# Minibinder mutants against Xenopus insulin-like growth factor 2.L

The target is insulin-like growth factor 2.L from *Xenopus laevis*.

Target sequence: YRPTETLCGGELVDTLQFVCGDRGFYFSTNNGRSNRRSNRGIVEECCFRSCDLELLETYCAKPSKNE

Starting binder: SPPDNAFLERHYREARRLLERLMRLAEKKKRGIDPRRTRRELREVLRMLQQAIRELQQYGRDYGSSFTRRQRQMHNFLLKALRMMIALIRKLLA

This is the structural model for those sequences.
């Protein structure tokens, strides 16, 4: 057992900035879009569980373009 | 003396561009849109990510002893971000 895919602290912030870019992001909940699976805060999902790029994108404050 | 920031900044911008392309391809893959073209394009992005990793690794060998703390942090971050993108592609192609 080793949670090798967790992101915490500064690494989590840097990765969110990378994923979201100028879209911005939220730490505690998706920008009012609580219907997604990520109703939990991003720290609970990423630091104490495991997360990937797709989960991180759900915390971006603005939607992606051309969708 | 440390190198300038141009190489790392260029790779950060390219990684962001590839991430945006990858996220669009991931959506197409999930919707079943143009499955042969989507699979081909995912493999193309994979090749580009692998090349970027090789370039960053060589850059680290050439200049890493001279990096500032911020340059070291950016170099480490880029390698990790590229590896996360590769992991997503492999998941989508599995």
């Amino acid at each position: 057992y080793r949670p090798t895919e967790t992101l915490c602290g500064g690494e989590l912030v840097d990765t969110l900035q990378f994923v979201c870019g100028d879209r911005g992001f939220y730490f505690s909940t998706n920008n009012g879009r609580s219907n997604r699976r990520s109703n939990r805060g991003i720290v609970e999902e990423c630091c104490f569980r495991s997360c990937d790029l797709e989960l991180l994108e759900t915390y971006c404050a603005k939607p992606s373009k051309n969708e | 003396s440390p190198p300038d920031n141009a190489f790392l900044e260029r790779h950060y911008r390219e990684a962001r561009r590839l991430l945006e392309r990858l996220m669009r391809l991931a959506e197409k893959k999930k919707r079943g849109i143009d499955p042969r073209r989507t699979r081909r394009e995912l493999r193309e992005v994979l090749r580009m990510l692998q090349q970027a990793i090789r370039e960053l690794q060589q850059y680290g060998r050439d200049y890493g002893s001279s990096f500032t703390r911020r340059q070291r942090q950016m170099h480490n971050f880029l390698l990790k971000a590229l590896r996360m993108m590769i992991a997503l592609i492999r998941k989508l192609l599995a």

All structures and effects on binding described here come from computation, not from measurement.

## 1. Arg16Trp/Leu19Phe

In binder helix 1, Arg16 hydrogen-bonds to the backbone of target Phe18 and Val19 and rests against Phe18, while Leu19 touches both residues. The mutant ranks far worse than the starting design, which remains the running best. Trp16 keeps the bond to Phe18 but not to Val19, and Phe19 adds contact with target Leu53. The lost bond or crowding by the larger rings may be responsible.

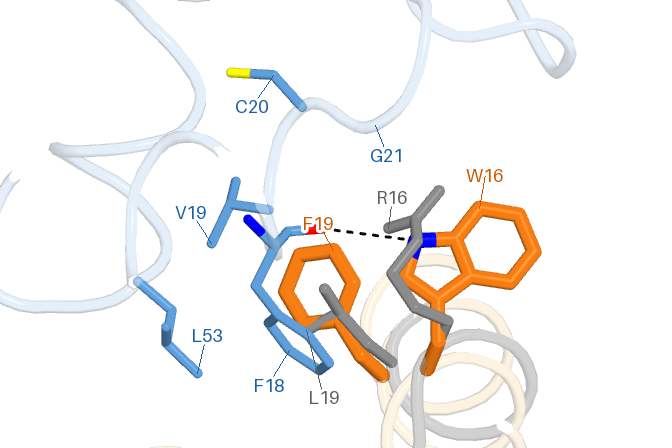
Arg16Trp/Leu19Phe, with old side chains in gray, new ones in orange and target residues, including Phe18, Val19 and Leu53, in blue. Throughout, dashed lines are the polar contacts of just the one model drawn; the description keeps to bonds found in a majority of the models.

## 2. Met23Tyr/Glu27Ser

Further along helix 1, Met23 lies against target Glu54 and Glu57, and Glu27 has no stable partner. The mutant ranks about level with the start and is not kept. Tyr23 and Ser27 hydrogen-bond to the target backbone at Val19 and Asn66, respectively, but binder Arg16 loses its bond to Val19, so gains and losses may cancel.

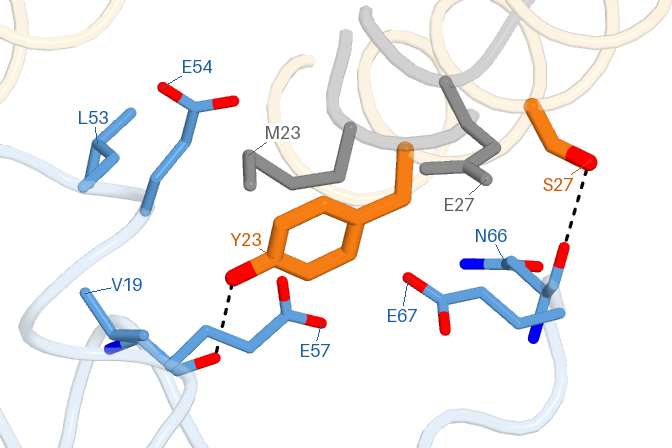
Met23Tyr/Glu27Ser with target Val19, Glu54, Glu57 and Asn66.

## 3. Phe77Leu

Phe77, in binder helix 3, contacts target Asp14, Thr15 and Phe18. The mutant is a better predicted binder and becomes the running best. Leu77 keeps the same partners, and binder Leu19 now reaches target Leu53, although binder Lys80 loses its salt bridge to Glu11. The smaller hydrophobic side chain may let the helices settle more comfortably onto the target.

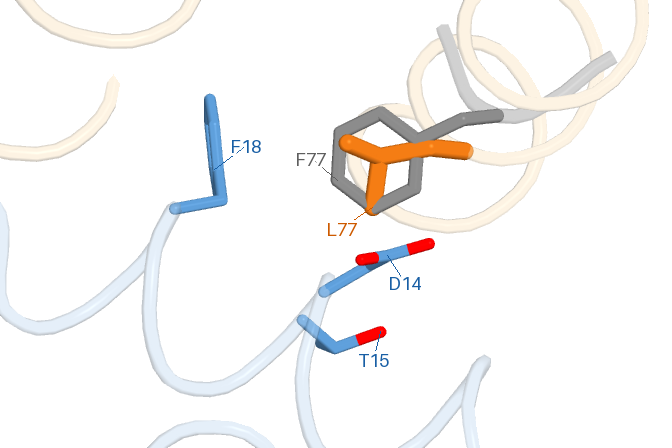
Phe77Leu with target Asp14, Thr15 and Phe18.

## 4. Met84Ile

In the running best, Met84 of helix 3 spans target Leu7, Asp52 and Leu53. The mutant is predicted to bind more weakly. Ile84 touches only Leu53, and neighboring binder Met85 loses its contact with that residue. A shorter, branched side chain probably cannot match the reach of methionine.

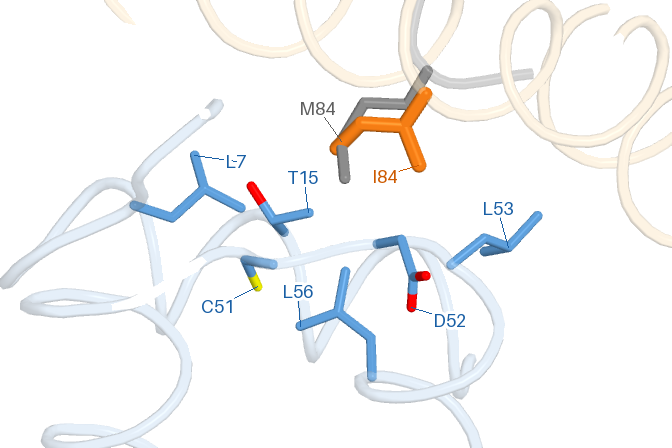
Met84Ile with target Leu7, Asp52 and Leu53.

## 5. Ala15Met

Ala15, in binder helix 1, sits against target Phe18. The mutant ranks far worse than the running best. No reliable bound arrangement is predicted, so contacts cannot explain the result, though methionine's long side chain may be hard to accommodate here.

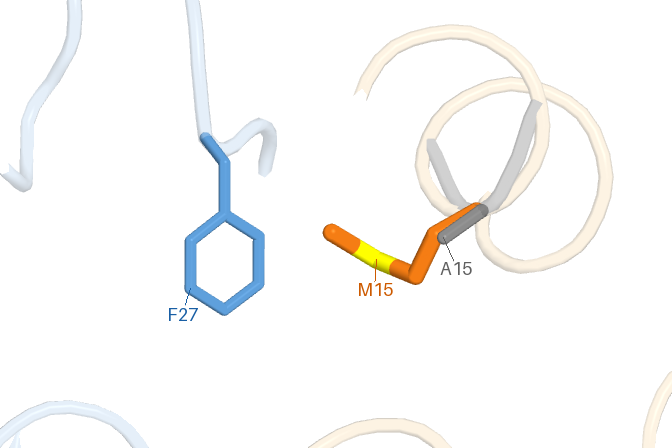
Ala15Met with target Phe27, the old binder overlaid on the new pose.

## 6. Arg16Tyr/Met85Ile

Binder Arg16 bonds to the target backbone at Phe18 and Val19, and Met85 in helix 3 touches target Phe18 and Leu53. This mutant is a far poorer predicted binder. Tyr16 lies against Phe18 and Gly21 without the backbone hydrogen bonds, and Ile85 retains only Phe18. Either loss could account for the decline.

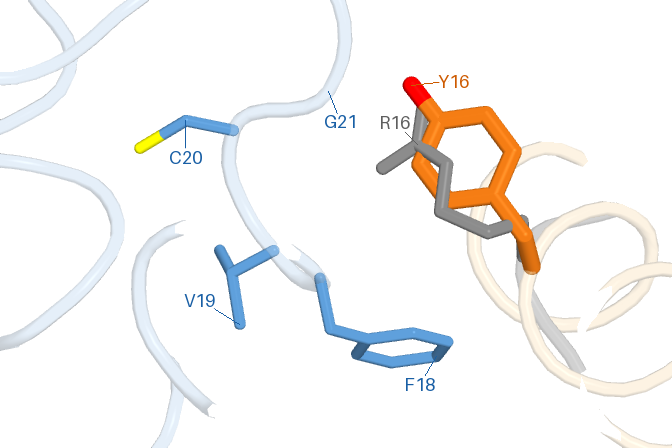
Arg16Tyr with target Phe18, Val19 and Gly21.

## 7. Leu77Tyr/Met85Val

Binder Leu77 covers target Asp14, Thr15 and Phe18, while Met85 links Phe18 and Leu53. The mutant underperforms in silico by a wide margin. Its placement on the target is too uncertain to interpret. An aromatic ring at 77 may undo the benefit of leucine, but the shortening at 85 could also contribute.

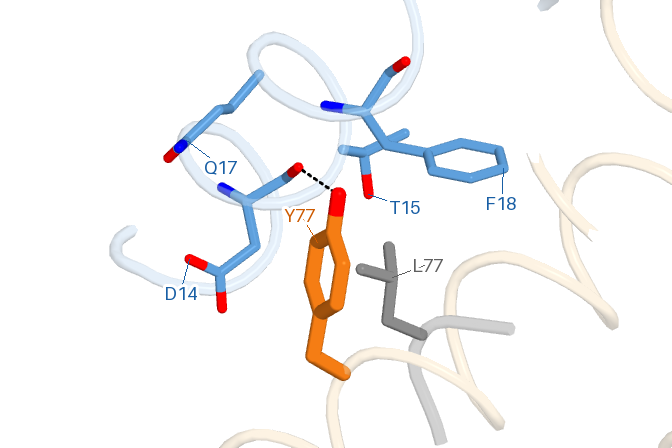
Leu77Tyr with target Asp14, Thr15, Gln17 and Phe18.

## 8. Lys91His

Near the end of binder helix 3, Lys91 forms a salt bridge with target Glu54. Predicted binding is essentially unchanged, and lysine stays. His91 gives up the bridge and touches target Tyr1, while binder Arg24 picks up Glu67. The bridge seems dispensable, or else the new contacts compensate.

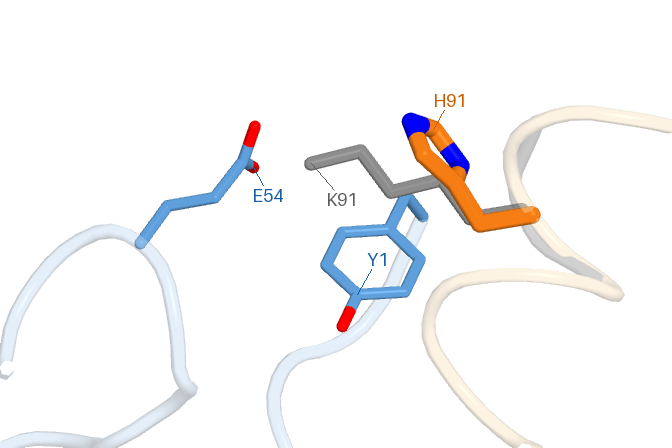
Lys91His with target Tyr1 and Glu54.

## 9. Met23Lys/Met85Leu

Binder Met23 touches target Glu57, and Met85 contacts target Phe18 and Leu53. The mutant is probably a poorer predicted binder than the running best. Lys23 forms a salt bridge with Glu57 but approaches the like charge of target Arg23. Leu85 loses Phe18 and only grazes Leu53, and this thinner hydrophobic contact may outweigh the new bridge.

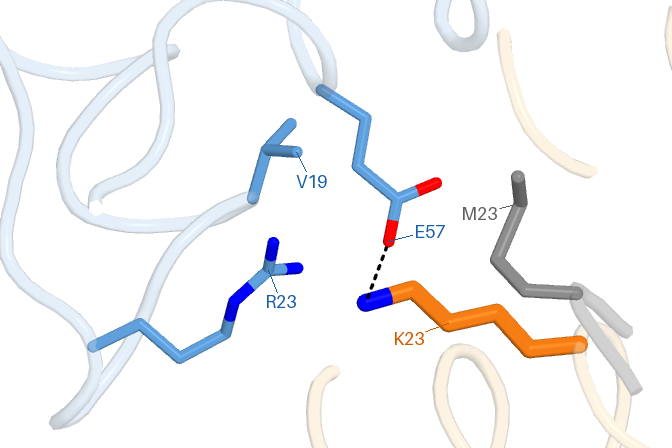
Met23Lys with target Val19, Arg23 and Glu57.

## 10. Met85Val/Lys91Arg

In helix 3, Met85 rests on target Phe18 and Leu53, and Lys91 pairs with target Glu54. The mutant probably ranks worse. Arg91 bridges to both Asp52 and Glu54, but Val85 no longer reaches Phe18, and binder Lys30 loses its bridge to Glu54. The rearranged charge pairs may not make up for the shorter side chain at 85.

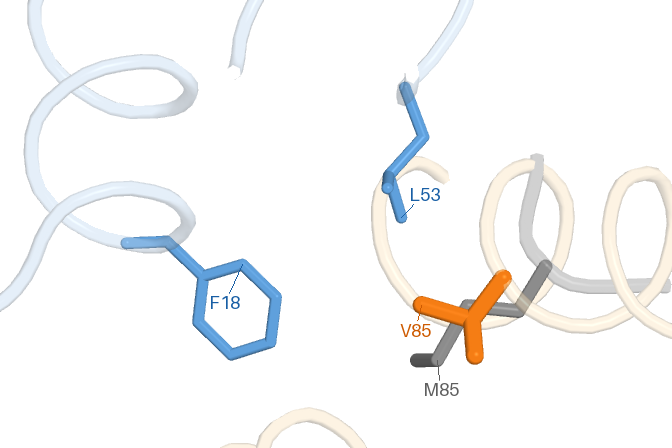
Met85Val with target Phe18 and Leu53.

## 11. Leu77His/Leu88Phe

Binder Leu77 lies over target Asp14, Thr15 and Phe18, and Leu88, in the same helix, touches target Glu54. Weaker binding is predicted for this mutant. His77 keeps its partners and hydrogen-bonds to Thr15, and Phe88 adds Leu53, but helix 1 loses its Leu19 contact with Leu53 and its Lys30 bridge to Glu54. Burying a polar ring may be costly, or Phe88 may displace helix 1.

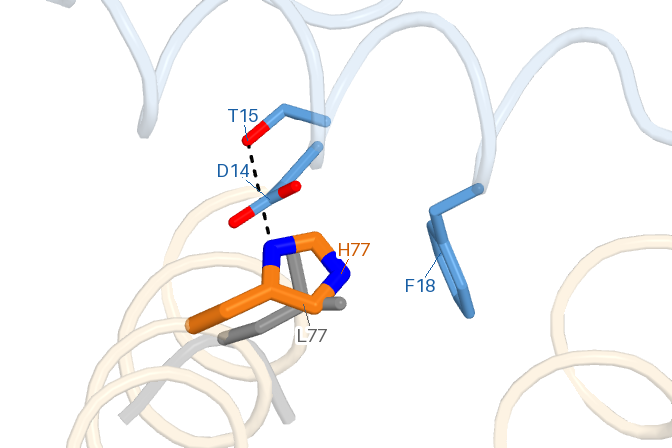
Leu77His with target Asp14, Thr15 and Phe18.

## 12. Leu19Trp/Leu77Pro

Binder Leu19 contacts target Phe18, Val19 and Leu53, and Leu77 meets target Asp14, Thr15 and Phe18. The mutant ranks far worse than the running best. No dependable model of the complex emerges. Proline tends to break helices and tryptophan is much bulkier than leucine, so either could spoil the fit.

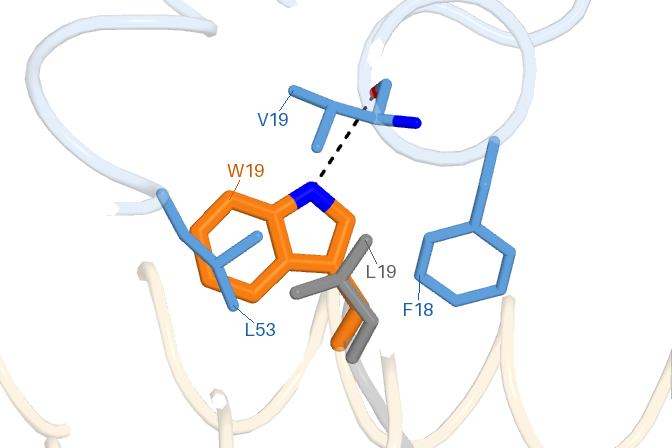
Leu19Trp with target Phe18, Val19 and Leu53.

## 13. Ala15Val/Met23Lys

In helix 1, Ala15 touches target Phe18 and Met23 touches target Glu57. The mutant ranks about the same and is not carried forward. Val15 stays on Phe18, though binder Met85 loses that contact. Lys23 bridges to Glu57 and bonds to the Val19 backbone, gains that repulsion from target Arg23 may offset.

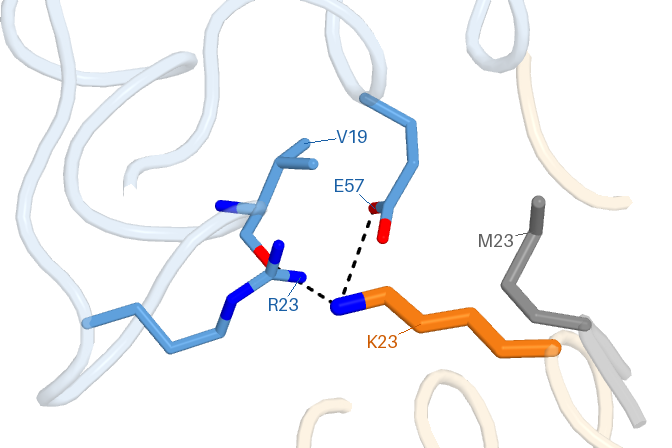
Met23Lys with target Val19, Arg23 and Glu57.

## 14. Pro3Glu/Ala15Gly

Pro3 lies in a binder loop with no lasting target contact, and Ala15 meets target Phe18. Predicted binding hardly changes, so the running best stands. Glu3 also finds no partner, Gly15 only brushes Phe18, and binder Lys80 regains its bridge to Glu11. The alanine methyl group appears to contribute little.

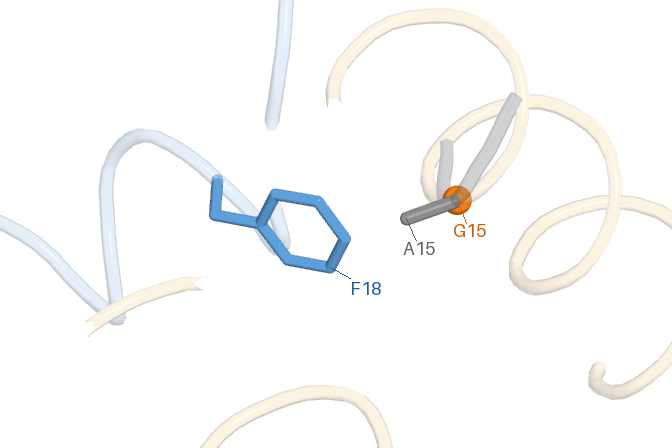
Ala15Gly with target Phe18.

## 15. Gln73Arg/Ala81Val

In helix 3, Gln73 makes no consistent contact, while Ala81 touches target Phe18. The mutant outperforms the running best in silico, and both mutations are carried forward alongside Phe77Leu. Arg73 forms a salt bridge with target Asp14, and Val81 offers Phe18 a larger hydrophobic surface. The charge pair, snugger packing or both could explain the gain.

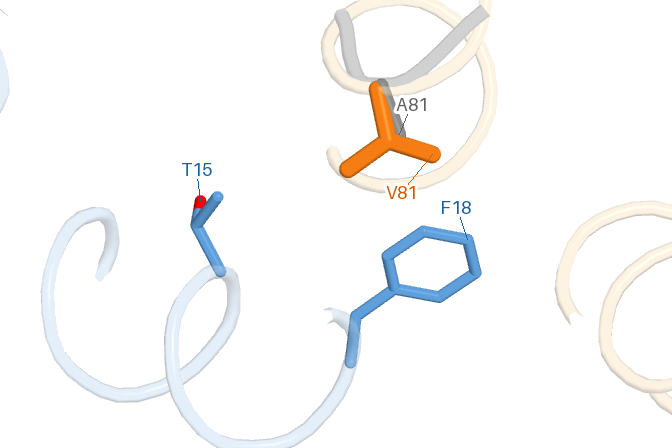
Ala81Val with target Thr15 and Phe18.

## 16. Tyr12Arg/Ala15Leu

Tyr12 and Ala15 of helix 1 both lie against target Phe18. The mutant is on a par with the new running best and is not kept. Arg12 scarcely reaches Phe18, while Leu15 contacts the ring and binder Met85 loses it. Leucine may replace some of the packing that tyrosine supplied, and its tolerance here suggests that size alone does not explain the Ala15Met result.

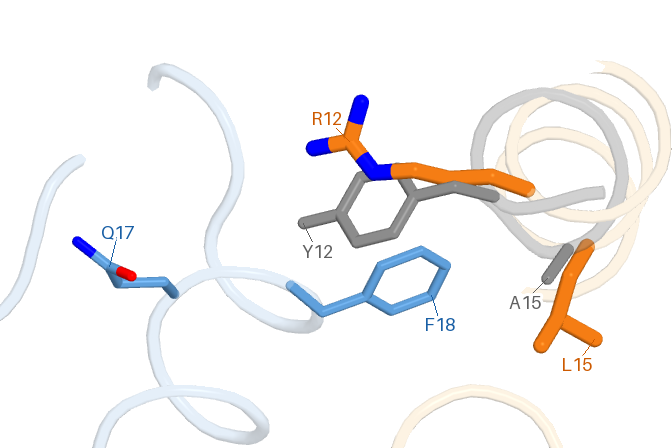
Tyr12Arg/Ala15Leu with target Gln17 and Phe18.

## 17. Ala15Gly/Lys80Arg

Binder Ala15 touches target Phe18, and Lys80 in helix 3 rests on target Leu7. The mutant is predicted to bind slightly more tightly and becomes the running best. Arg80 keeps Leu7 and lies against target Glu11, forming a salt bridge, while Gly15 makes only marginal contact with Phe18. Arginine is the likelier contributor, since glycine brings no evident gain in mutant 14, but neither mutation is tested alone.

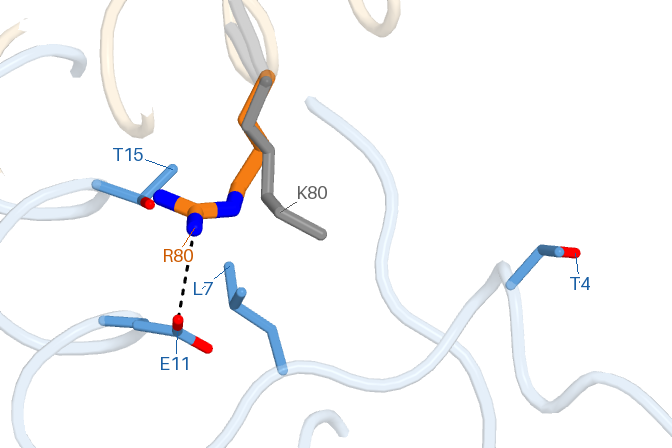
Lys80Arg with target Leu7 and Glu11.

## 18. Arg16Thr/Arg73Tyr

Binder Arg16 hydrogen-bonds to the backbone of target Phe18 and Val19, and Arg73 pairs with target Asp14. The mutant is a poorer predicted binder than the running best. Thr16 still touches Phe18 but makes neither backbone bond, presumably because it is too short. Tyr73 trades the salt bridge for hydrogen bonds to Asp14 and the backbone of target Gly10, which may also carry a cost.

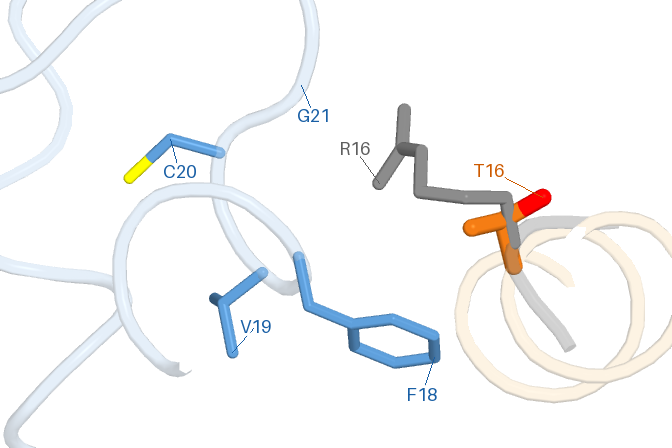
Arg16Thr with target Phe18, Val19, Cys20 and Gly21.

## The overall best design

Mutant 17 is the best of the series and ranks far better than the start. It carries Ala15Gly/Gln73Arg/Phe77Leu/Lys80Arg/Ala81Val, and its interface is predicted with confidence.

Final sequence: SPPDNAFLERHYREGRRLLERLMRLAEKKKRGIDPRRTRRELREVLRMLQQAIRELQQYGRDYGSSFTRRQRRMHNLLLRVLRMMIALIRKLLA

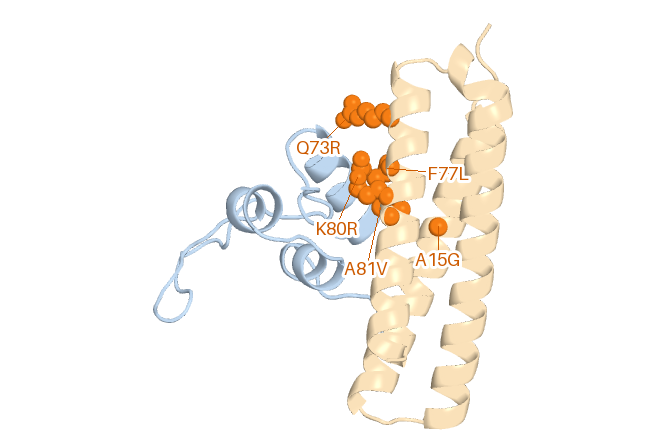
The final complex, with the target in pale blue, the binder in pale orange and side chains that differ from the start as orange spheres.

## What this target wants from a binder

The predictions favor a hydrophobic surface fitted around target Phe18 and extending to Val19 and Leu53. Binder Tyr12, Leu19, Leu77, Val81, Met84 and Met85 provide it. Leucine is preferred over phenylalanine at 77, and long, flexible methionine over isoleucine at 84. Methionine also seems preferred at 85, although its replacements always come with another mutation.

Around this core, the predictions favor long, positively charged side chains. Binder Arg16 bonds to the target backbone, and every mutant that replaces it ranks worse, in each case alongside a second change. Arg73 and Arg80 pair with target Asp14 and Glu11. Lys30 and Lys91 pair with target Glu54, which binder Leu88 also touches, though histidine serves about as well at 91.

The changes to avoid, by these predictions, are methionine at binder position 15 and isoleucine at 84. Paired mutations also argue, less directly, against large aromatics at 19, proline or polar rings at 77, and shorter branched residues at 85. Extra polar contacts do not reliably improve the ranking when core packing or the Arg16 backbone bonds are lost with them.